The starting design was a 119-residue nanobody, numbered sequentially along its chain, set against a YopX protein domain-containing protein from Eubacteriales.

Target sequence: MKQNKCTTTMPLDKTRIWIDFNELCALAKADEAPIYLFSQTDITNDSDGNDITIYDGMEVSVFDDDYDACDLPDALLADGIIVRNFLDQYPNVKWLIRLVKHKKNYKSGDEYVYWMSDL

Starting nanobody: QVQLQESGGGLVQSGGSLRLSCAASRNSPPLHRMGWYRQAPGNQRELVASISIGLLTRYVDSVKGRFTISRDIAENTVYLQMNSLNPEDTAVYYCKGRGYLGGVLQIYWGKGTQVTVSS

Structure prediction before any mutation:
Amino acid sequence: MKQNKCTTTMPLDKTRIWIDFNELCALAKADEAPIYLFSQTDITNDSDGNDITIYDGMEVSVFDDDYDACDLPDALLADGIIVRNFLDQYPNVKWLIRLVKHKKNYKSGDEYVYWMSDL
Amino acid sequence: QVQLQESGGGLVQSGGSLRLSCAASRNSPPLHRMGWYRQAPGNQRELVASISIGLLTRYVDSVKGRFTISRDIAENTVYLQMNSLNPEDTAVYYCKGRGYLGGVLQIYWGKGTQVTVSS
Repeated sequence: MKQNKCTTTMPLDKTRIWIDFNELCALAKADEAPIYLFSQTDITNDSDGNDITIYDGMEVSVFDDDYDACDLPDALLADGIIVRNFLDQYPNVKWLIRLVKHKKNYKSGDEYVYWMSDL
Repeated sequence: QVQLQESGGGLVQSGGSLRLSCAASRNSPPLHRMGWYRQAPGNQRELVASISIGLLTRYVDSVKGRFTISRDIAENTVYLQMNSLNPEDTAVYYCKGRGYLGGVLQIYWGKGTQVTVSS
């Protein structure tokens, strides 16, 4: 007996908006928050199946889970702020997302990371 | 029950054009990404093009400049315009959609449509 499809359970900590982190905005500098291309339109959807309307300054929790449905042990998770595209390149993209940093170590000193997997 | 229905395949001469369509059924959850894969006999299925809910696109290098993916979100339909076709484009083309419903990843495949490019 063969199965061509598997069921995947995503270990999300909460409802998140999907993003494709492979759509890099190459303009992020080494010591600045990462910026990604987000959307050409005002509509996205979340992990519960809802349509979400985007606006400038919107705080979002996001994730990427790649196309492979069979072995997705963890998602890439981050938080960010939606901003209007301020880049001269990419004229068809309306929205960018700028990731926000998170404090890692509260006991002996502060370290800042952007990805939940680095906490 | 979500179904993906491909259409537009057929036989075409080298240098010709075809337009594939893939419609998701009305009861589909929002699909955060849709795309086209192809498989020729003896080969693995490969990505051709994909498009996100934000209309951001991705192409395999061999089709860049010849194929254009587009999406009508209101009609829940994705299109692949294939120009300057050559015999190496001969394959079964499959539509794939993915999205979340109630926190669970949903992956959908169409049954495929044959594209044959004669010399």

All three CDRs met the target. In CDR1, P30 lay against target N45, H32 against W18, and R33 paired with D20 and E23. CDR2 ran along target L37 to T44, and its R58 also paired with D20. In CDR3, R98 and Y100 met target D65, and the backbone of G103 bonded to that of S47. The structures and binding effects described here were all computed, and none was measured.

Each round edited the template, meaning the best design so far. Edited positions always belong to the binder, and their contact partners to the target.

Round 1 made Y108R in CDR3, where the tyrosine only grazed target K5. The predicted binding outlook was positive, and the variant became the template. R108 found no steady partner, although binder W109 now packed on target Q3. The contacts did not clearly explain the gain.

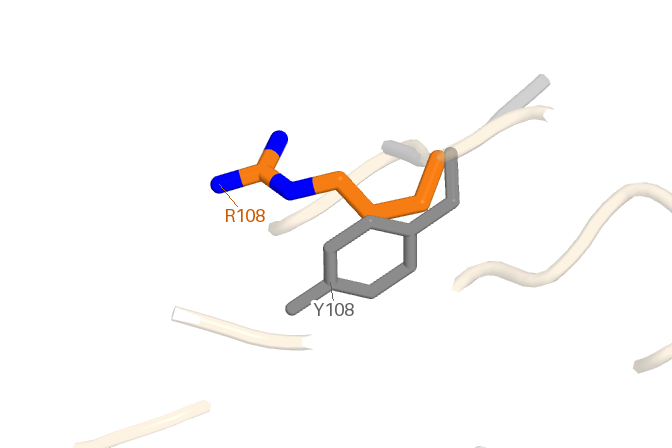
Y108R, with no target residue near enough to draw; close-ups show the old side chain in gray, the new one in orange and target residues in blue. Dashes in these pictures mark polar contacts in a single prediction; the description keeps to bonds found in a majority of the models.

Round 2 made V104G in CDR3, removing a side chain that rested on target T9. The variant was predicted to be a far worse binder than the template and was dropped. It had no reliable pose. In this background, the loop may have needed the valine's packing or its restraint on the backbone.

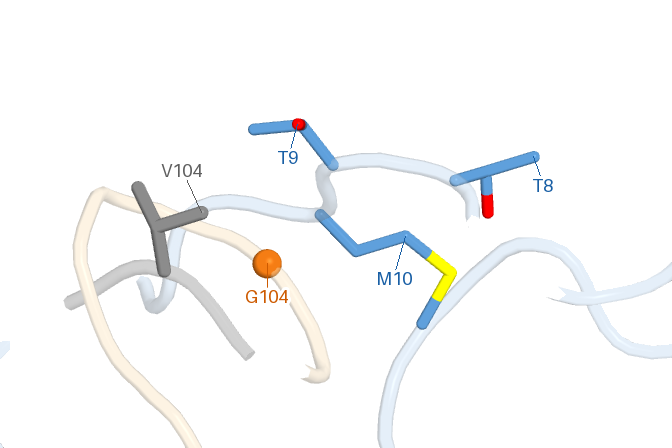
V104G laid onto the earlier pose, with target T8, T9 and M10.

Round 3 made G54E in CDR2, where the glycine shared a backbone hydrogen bond with target Q40. Predicted affinity declined sharply, and the edit was discarded. The binder could not be placed with confidence. Such a close backbone approach probably left little room for a charged side chain.

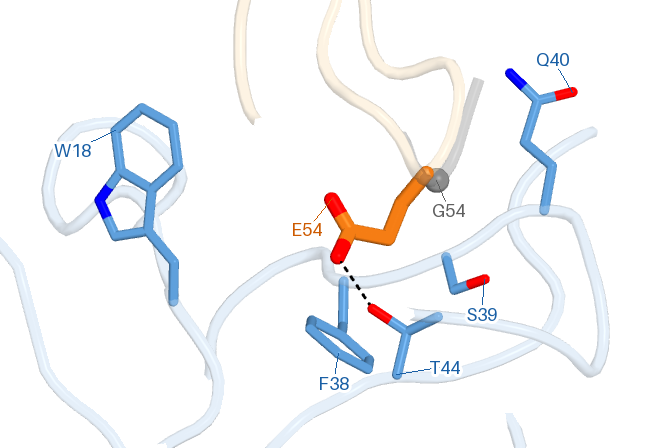
G54E with target W18, F38, S39, Q40 and T44.

Round 4 made R98L in CDR3, replacing an arginine that lay against target Y67. Modelled binding was far down, so the template stayed. No dependable pose emerged. Leucine could offer packing, but probably lacked the reach and positive charge suited to the acidic stretch around Y67.

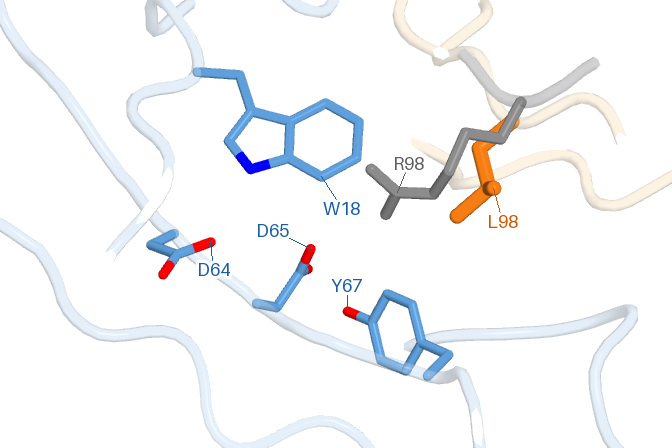
R98L with target W18, D64, D65 and Y67.

Round 5 made Y100N in CDR3. The tyrosine packed on target L12, S47 and F63 and hydrogen-bonded to D65. The edit greatly weakened predicted binding and was rejected. The pose became uncertain, plausibly because a short amide could not fill a partly hydrophobic site as the ring had.

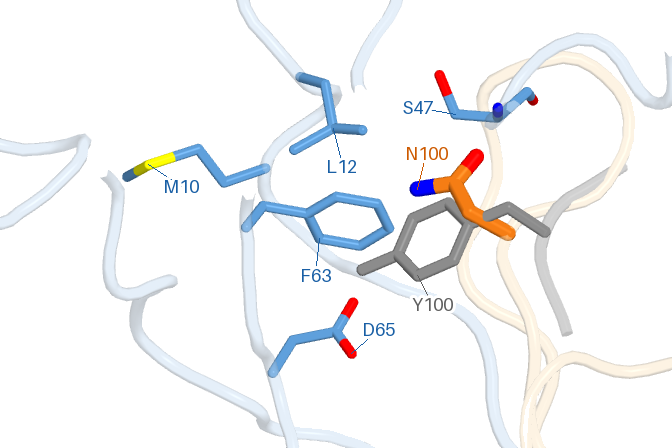
Y100N with target M10, L12, S47, F63 and D65.

Round 6 made L56N in CDR2, where the leucine sat against target E23, L37 and F38. Honestly, the mutant looked like a big step backward in the prediction, and it was set aside. It had no settled binding mode. A polar amide was probably a poor match for the greasy L37 and F38.

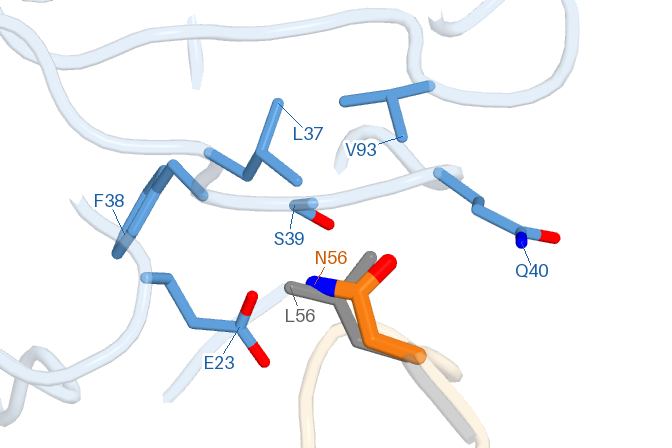
L56N laid onto the earlier pose, with target E23, L37, F38, S39, Q40 and V93.

Round 7 made L56E, replacing the same leucine on target E23, L37 and F38. The computed binding outlook was strongly negative, and the leucine stayed. Again the pose was unreliable. Glutamate would have put a charge on a hydrophobic patch, next to the like charge of E23.

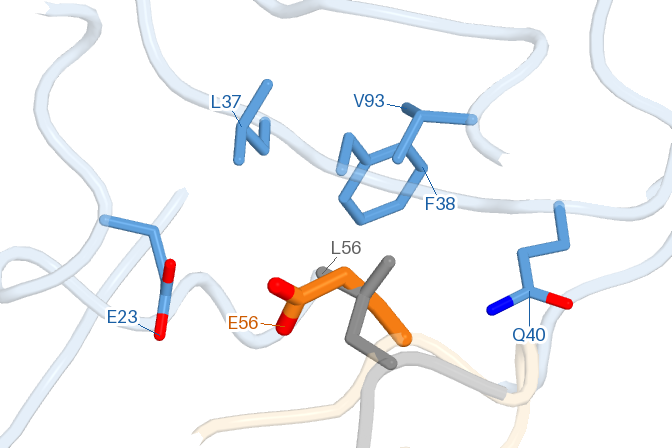
L56E with target E23, L37, F38, Q40 and V93.

Round 8 made L55E in CDR2. This leucine packed on target Q40 and T41, and its backbone bonded to Q40. The variant was expected to bind far worse than the template and was not kept. No convincing pose was found. Although both neighbours were polar, their carbon atoms may have been better covered by leucine than by a water-seeking carboxylate.

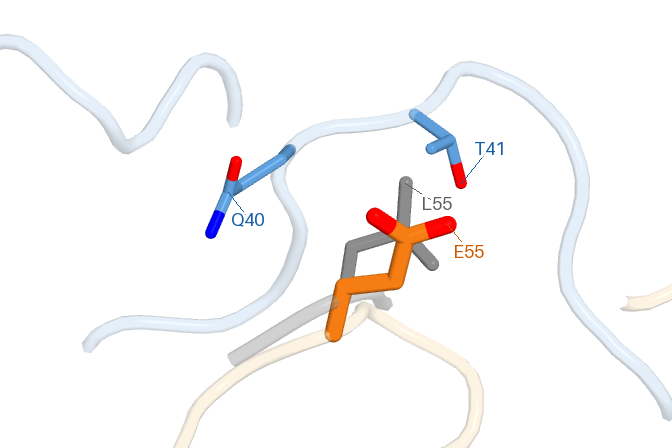
L55E with target Q40 and T41.

Round 9 made G103T in CDR3, at the glycine whose backbone bonded to that of target S47. Computed affinity fell steeply, and the template was unchanged. The complex had no trustworthy arrangement. A branched side chain may have crowded the target or blocked a turn that glycine allowed.

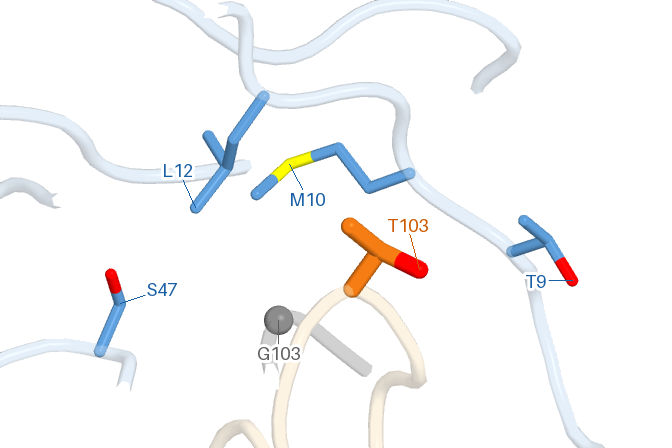
G103T with target T9, M10, L12 and S47.

Round 10 combined H32L, R58Y and Y100I. H32 packed on target W18, R58 formed salt bridges with D20 and E23, and Y100 touched L12, S47, F63 and D65. Predicted binding was far down, and all were discarded. The pose was indeterminate. The set removed two original rings and a complementary charge, so no single edit could be blamed.

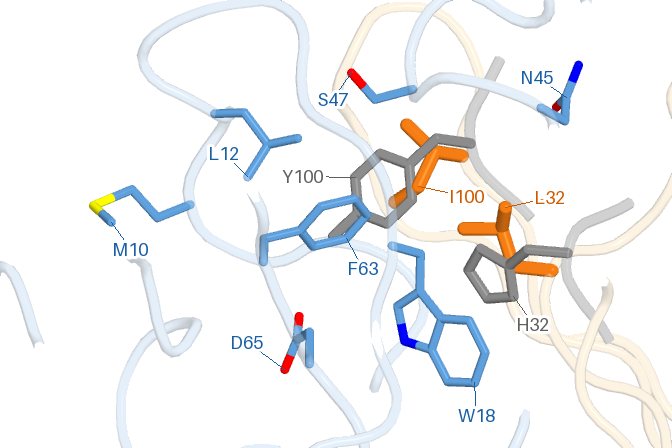
Y100I and H32L with target M10, L12, W18, N45, S47, F63 and D65.

Round 11 made H32I alone, replacing the CDR1 histidine on target W18. The edit severely weakened modelled binding and was dropped. No firm placement resulted, suggesting that a branched aliphatic group could not stand in for a flat, polar ring beside the tryptophan.

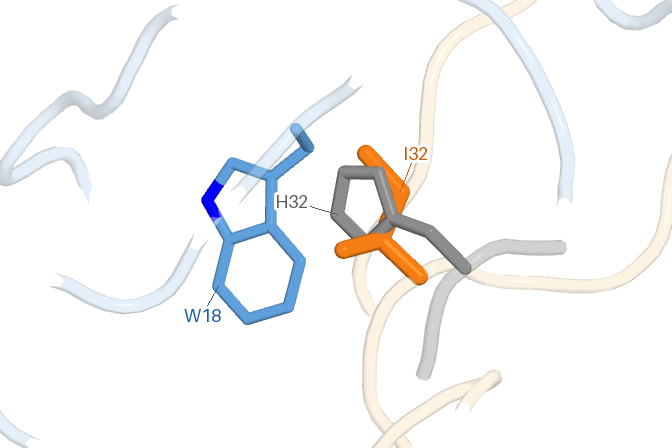
H32I with target W18.

Round 12 made H32Y, again at the histidine on target W18. The mutant looked like a predicted improvement and became the template. Y32 kept W18, reached F63 and hydrogen-bonded to D65, so a longer ring with a polar tip seemed to suit the site. The pose also shifted. Binder Y100 gained packing and a hydrogen bond to the backbone at target M10, while binder P29 lost target G49 and binder I53 lost target T44. Binder P30 traded its hydrogen bond to target N45 for packing.

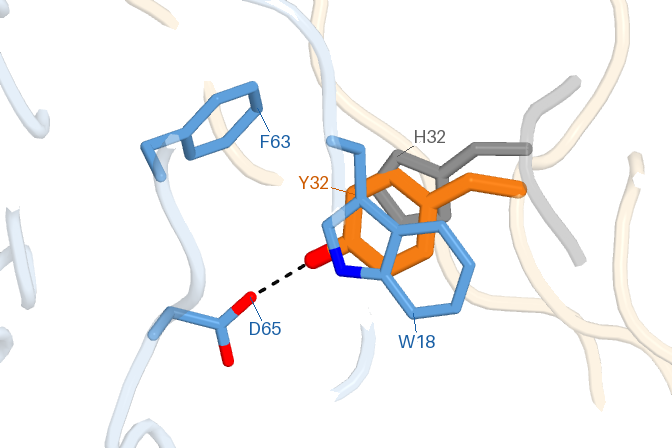
H32Y with target W18, F63 and D65.

Round 13 combined S28V, L56F and V104G. S28 in CDR1 had no steady partner, L56 packed on target E23, L37, F38, S39 and V93, and V104 now only brushed T7 and T8. The predicted outlook for binding was positive, and all three entered the template.

F56 kept the leucine's partners and added Q40, V28 made no lasting contact, and G104 lightly touched T8, T9 and M10. The binder's P29, P30 and I53 regained what they had lost in round 12. Binder Y32 lost its bond to target D65, and binder L101 left target D48. The larger ring at 56 may have helped, but no edit was isolated. V104G, so costly in round 2, was accommodated here, perhaps because the pose had moved.

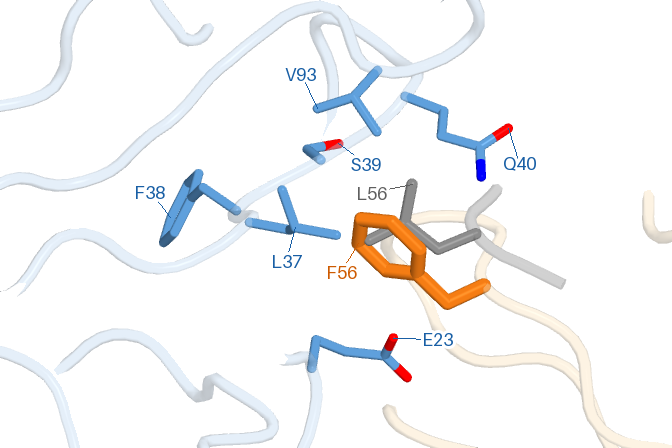
L56F with target E23, L37, F38, S39, Q40 and V93.

Round 14 made R98P. By now the arginine formed a salt bridge with target D65, packed on Y67 and bonded to its backbone. The variant was modelled as a far worse binder and was rejected. It gave no credible pose. Like leucine, proline removed the charge and reach, and it may also have distorted the base of CDR3.

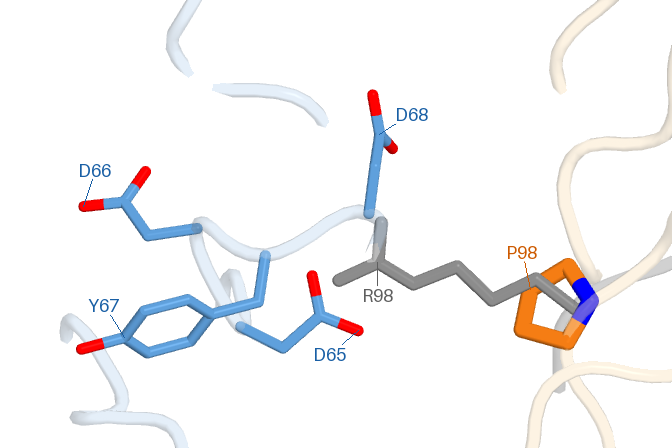
R98P laid onto the earlier pose, with target D65, D66, Y67 and D68.

Round 15 made Y32F, taking the hydroxyl from a ring that packed on target W18 and F63. Expected affinity declined sharply, and the tyrosine stayed. F32 held W18 but lost F63, while binder K96 gained a salt bridge with target D68. The hydroxyl may have helped seat the ring, but it had no steady hydrogen bond in this template, so the contacts did not fully explain the drop.

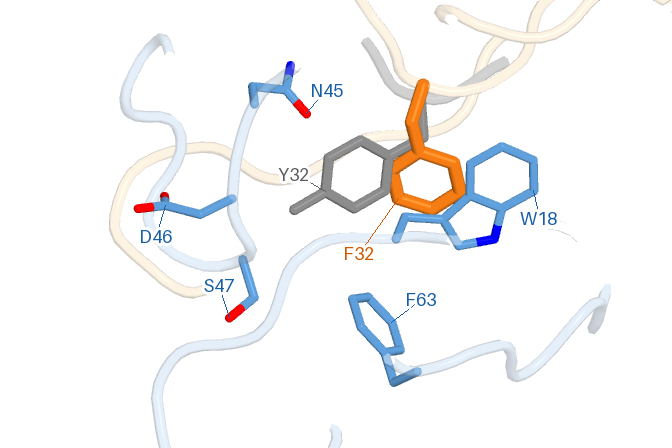
Y32F with target W18, N45, D46, S47 and F63.

Round 16 made Y32N at the same tyrosine on target W18 and F63. Computed binding was far down, and the edit was discarded. N32 touched only W18, and the pose moved. Binder Y100 left target M10 and L12 and bonded to D65, while binder I53 picked up target N45. Polarity without a ring was apparently not enough.

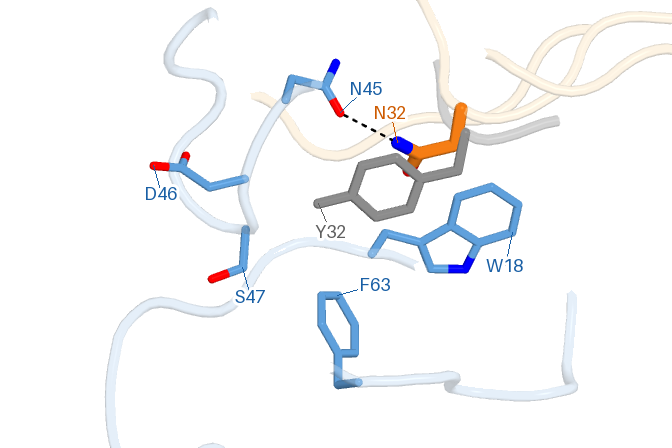
Y32N with target W18, N45, D46, S47 and F63.

Round 17 made Y100L. The tyrosine packed on target M10, L12, S47 and F63 and bonded to the M10 backbone. The edit greatly weakened predicted binding and was not kept. L100 retained only S47 in a shifted pose. Binder Y32 found hydrogen bonds to target N45 and D46, but binder I53 left target T44, and the backbone bonds from binder G103 and L105 to target M10 and T8 were lost. The tyrosine probably anchored this stretch of CDR3.

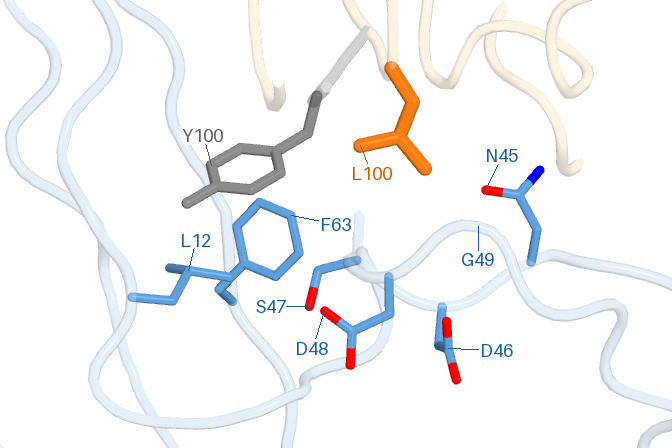
Y100L with target L12, N45, D46, S47, D48, G49 and F63.

Round 18 made R108W. In this template the arginine packed on target K5 and hydrogen-bonded to T7 and the C6 backbone. The mutant looked like a step backward in the modelling and was dropped. W108 had no stable contact, binder I107 lost its backbone bond to target C6, and binder W109 lost its packing on target N4. A flexible hydrogen-bond donor seemed to suit this strand better than a bulky ring.

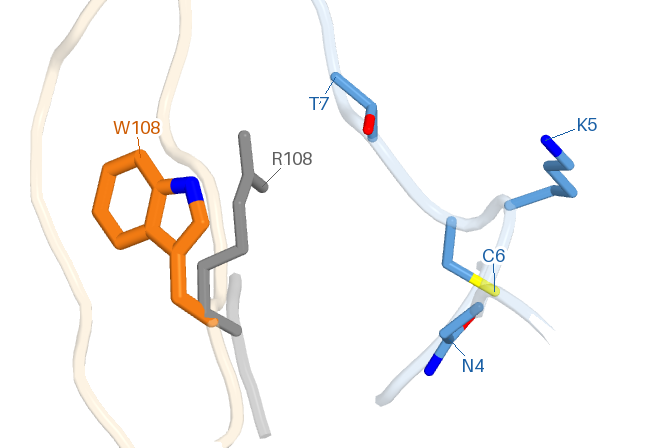
R108W with target N4, K5, C6 and T7.

Round 19 combined F56A, L105Y and I107L. F56 covered target E23, L37 to Q40 and V93. In CDR3, L105 packed on M10, D65 and P73 and paired with the T8 backbone, while I107 packed on C6 and paired with its backbone. The predicted binding outlook was strongly negative, and the template stood. No pose was dependable. Lost bulk at 56 or disturbed strand packing could each have contributed.

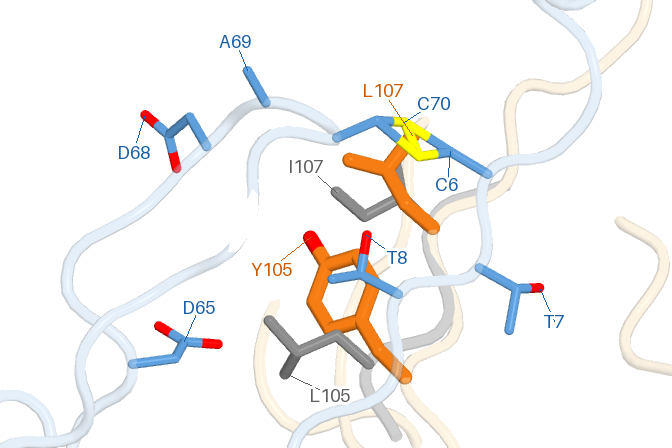
L105Y and I107L laid onto the earlier pose, with target C6, T7, T8, D65, D68, A69 and C70.

The best design overall came from round 13 and carried S28V, H32Y, L56F, V104G and Y108R. It was predicted to bind far better than the start, with a confidently modelled interface.

Final nanobody: QVQLQESGGGLVQSGGSLRLSCAASRNVPPLYRMGWYRQAPGNQRELVASISIGLFTRYVDSVKGRFTISRDIAENTVYLQMNSLNPEDTAVYYCKGRGYLGGGLQIRWGKGTQVTVSS

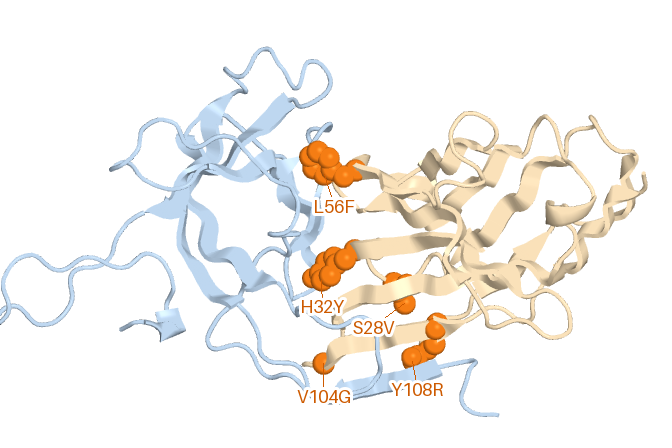
The whole final complex, with the target in pale blue, the binder in pale orange and side chains that differ from the start as orange spheres.

Against this target, the predictions favored tyrosine at binder positions 32 and 100, the first on target W18 and F63 and the second among M10, L12, S47 and F63. Every replacement of either tyrosine fared badly, even phenylalanine at 32. Position 56 favored a large hydrophobic side chain, leucine or phenylalanine, over target L37 and F38, with binder L55 alongside on target Q40 and T41. Arginine was favored at 98, facing target D65 and Y67. Binder R33 and R58 complemented target D20 and E23, though neither was tested alone.

The best model also ran CDR3 along the target's N-terminal strand, with backbone bonds from binder G103, L105, I107 and W109 to target M10, T8, C6 and N4. There, arginine at 108 was preferred to the aromatics tried. The predictions favored keeping glycine at 54 and 103, and avoiding glutamate at 54 to 56 and asparagine in the ring and packing sites at 32, 56 and 100. Glycine at 104 appeared acceptable only in the right background.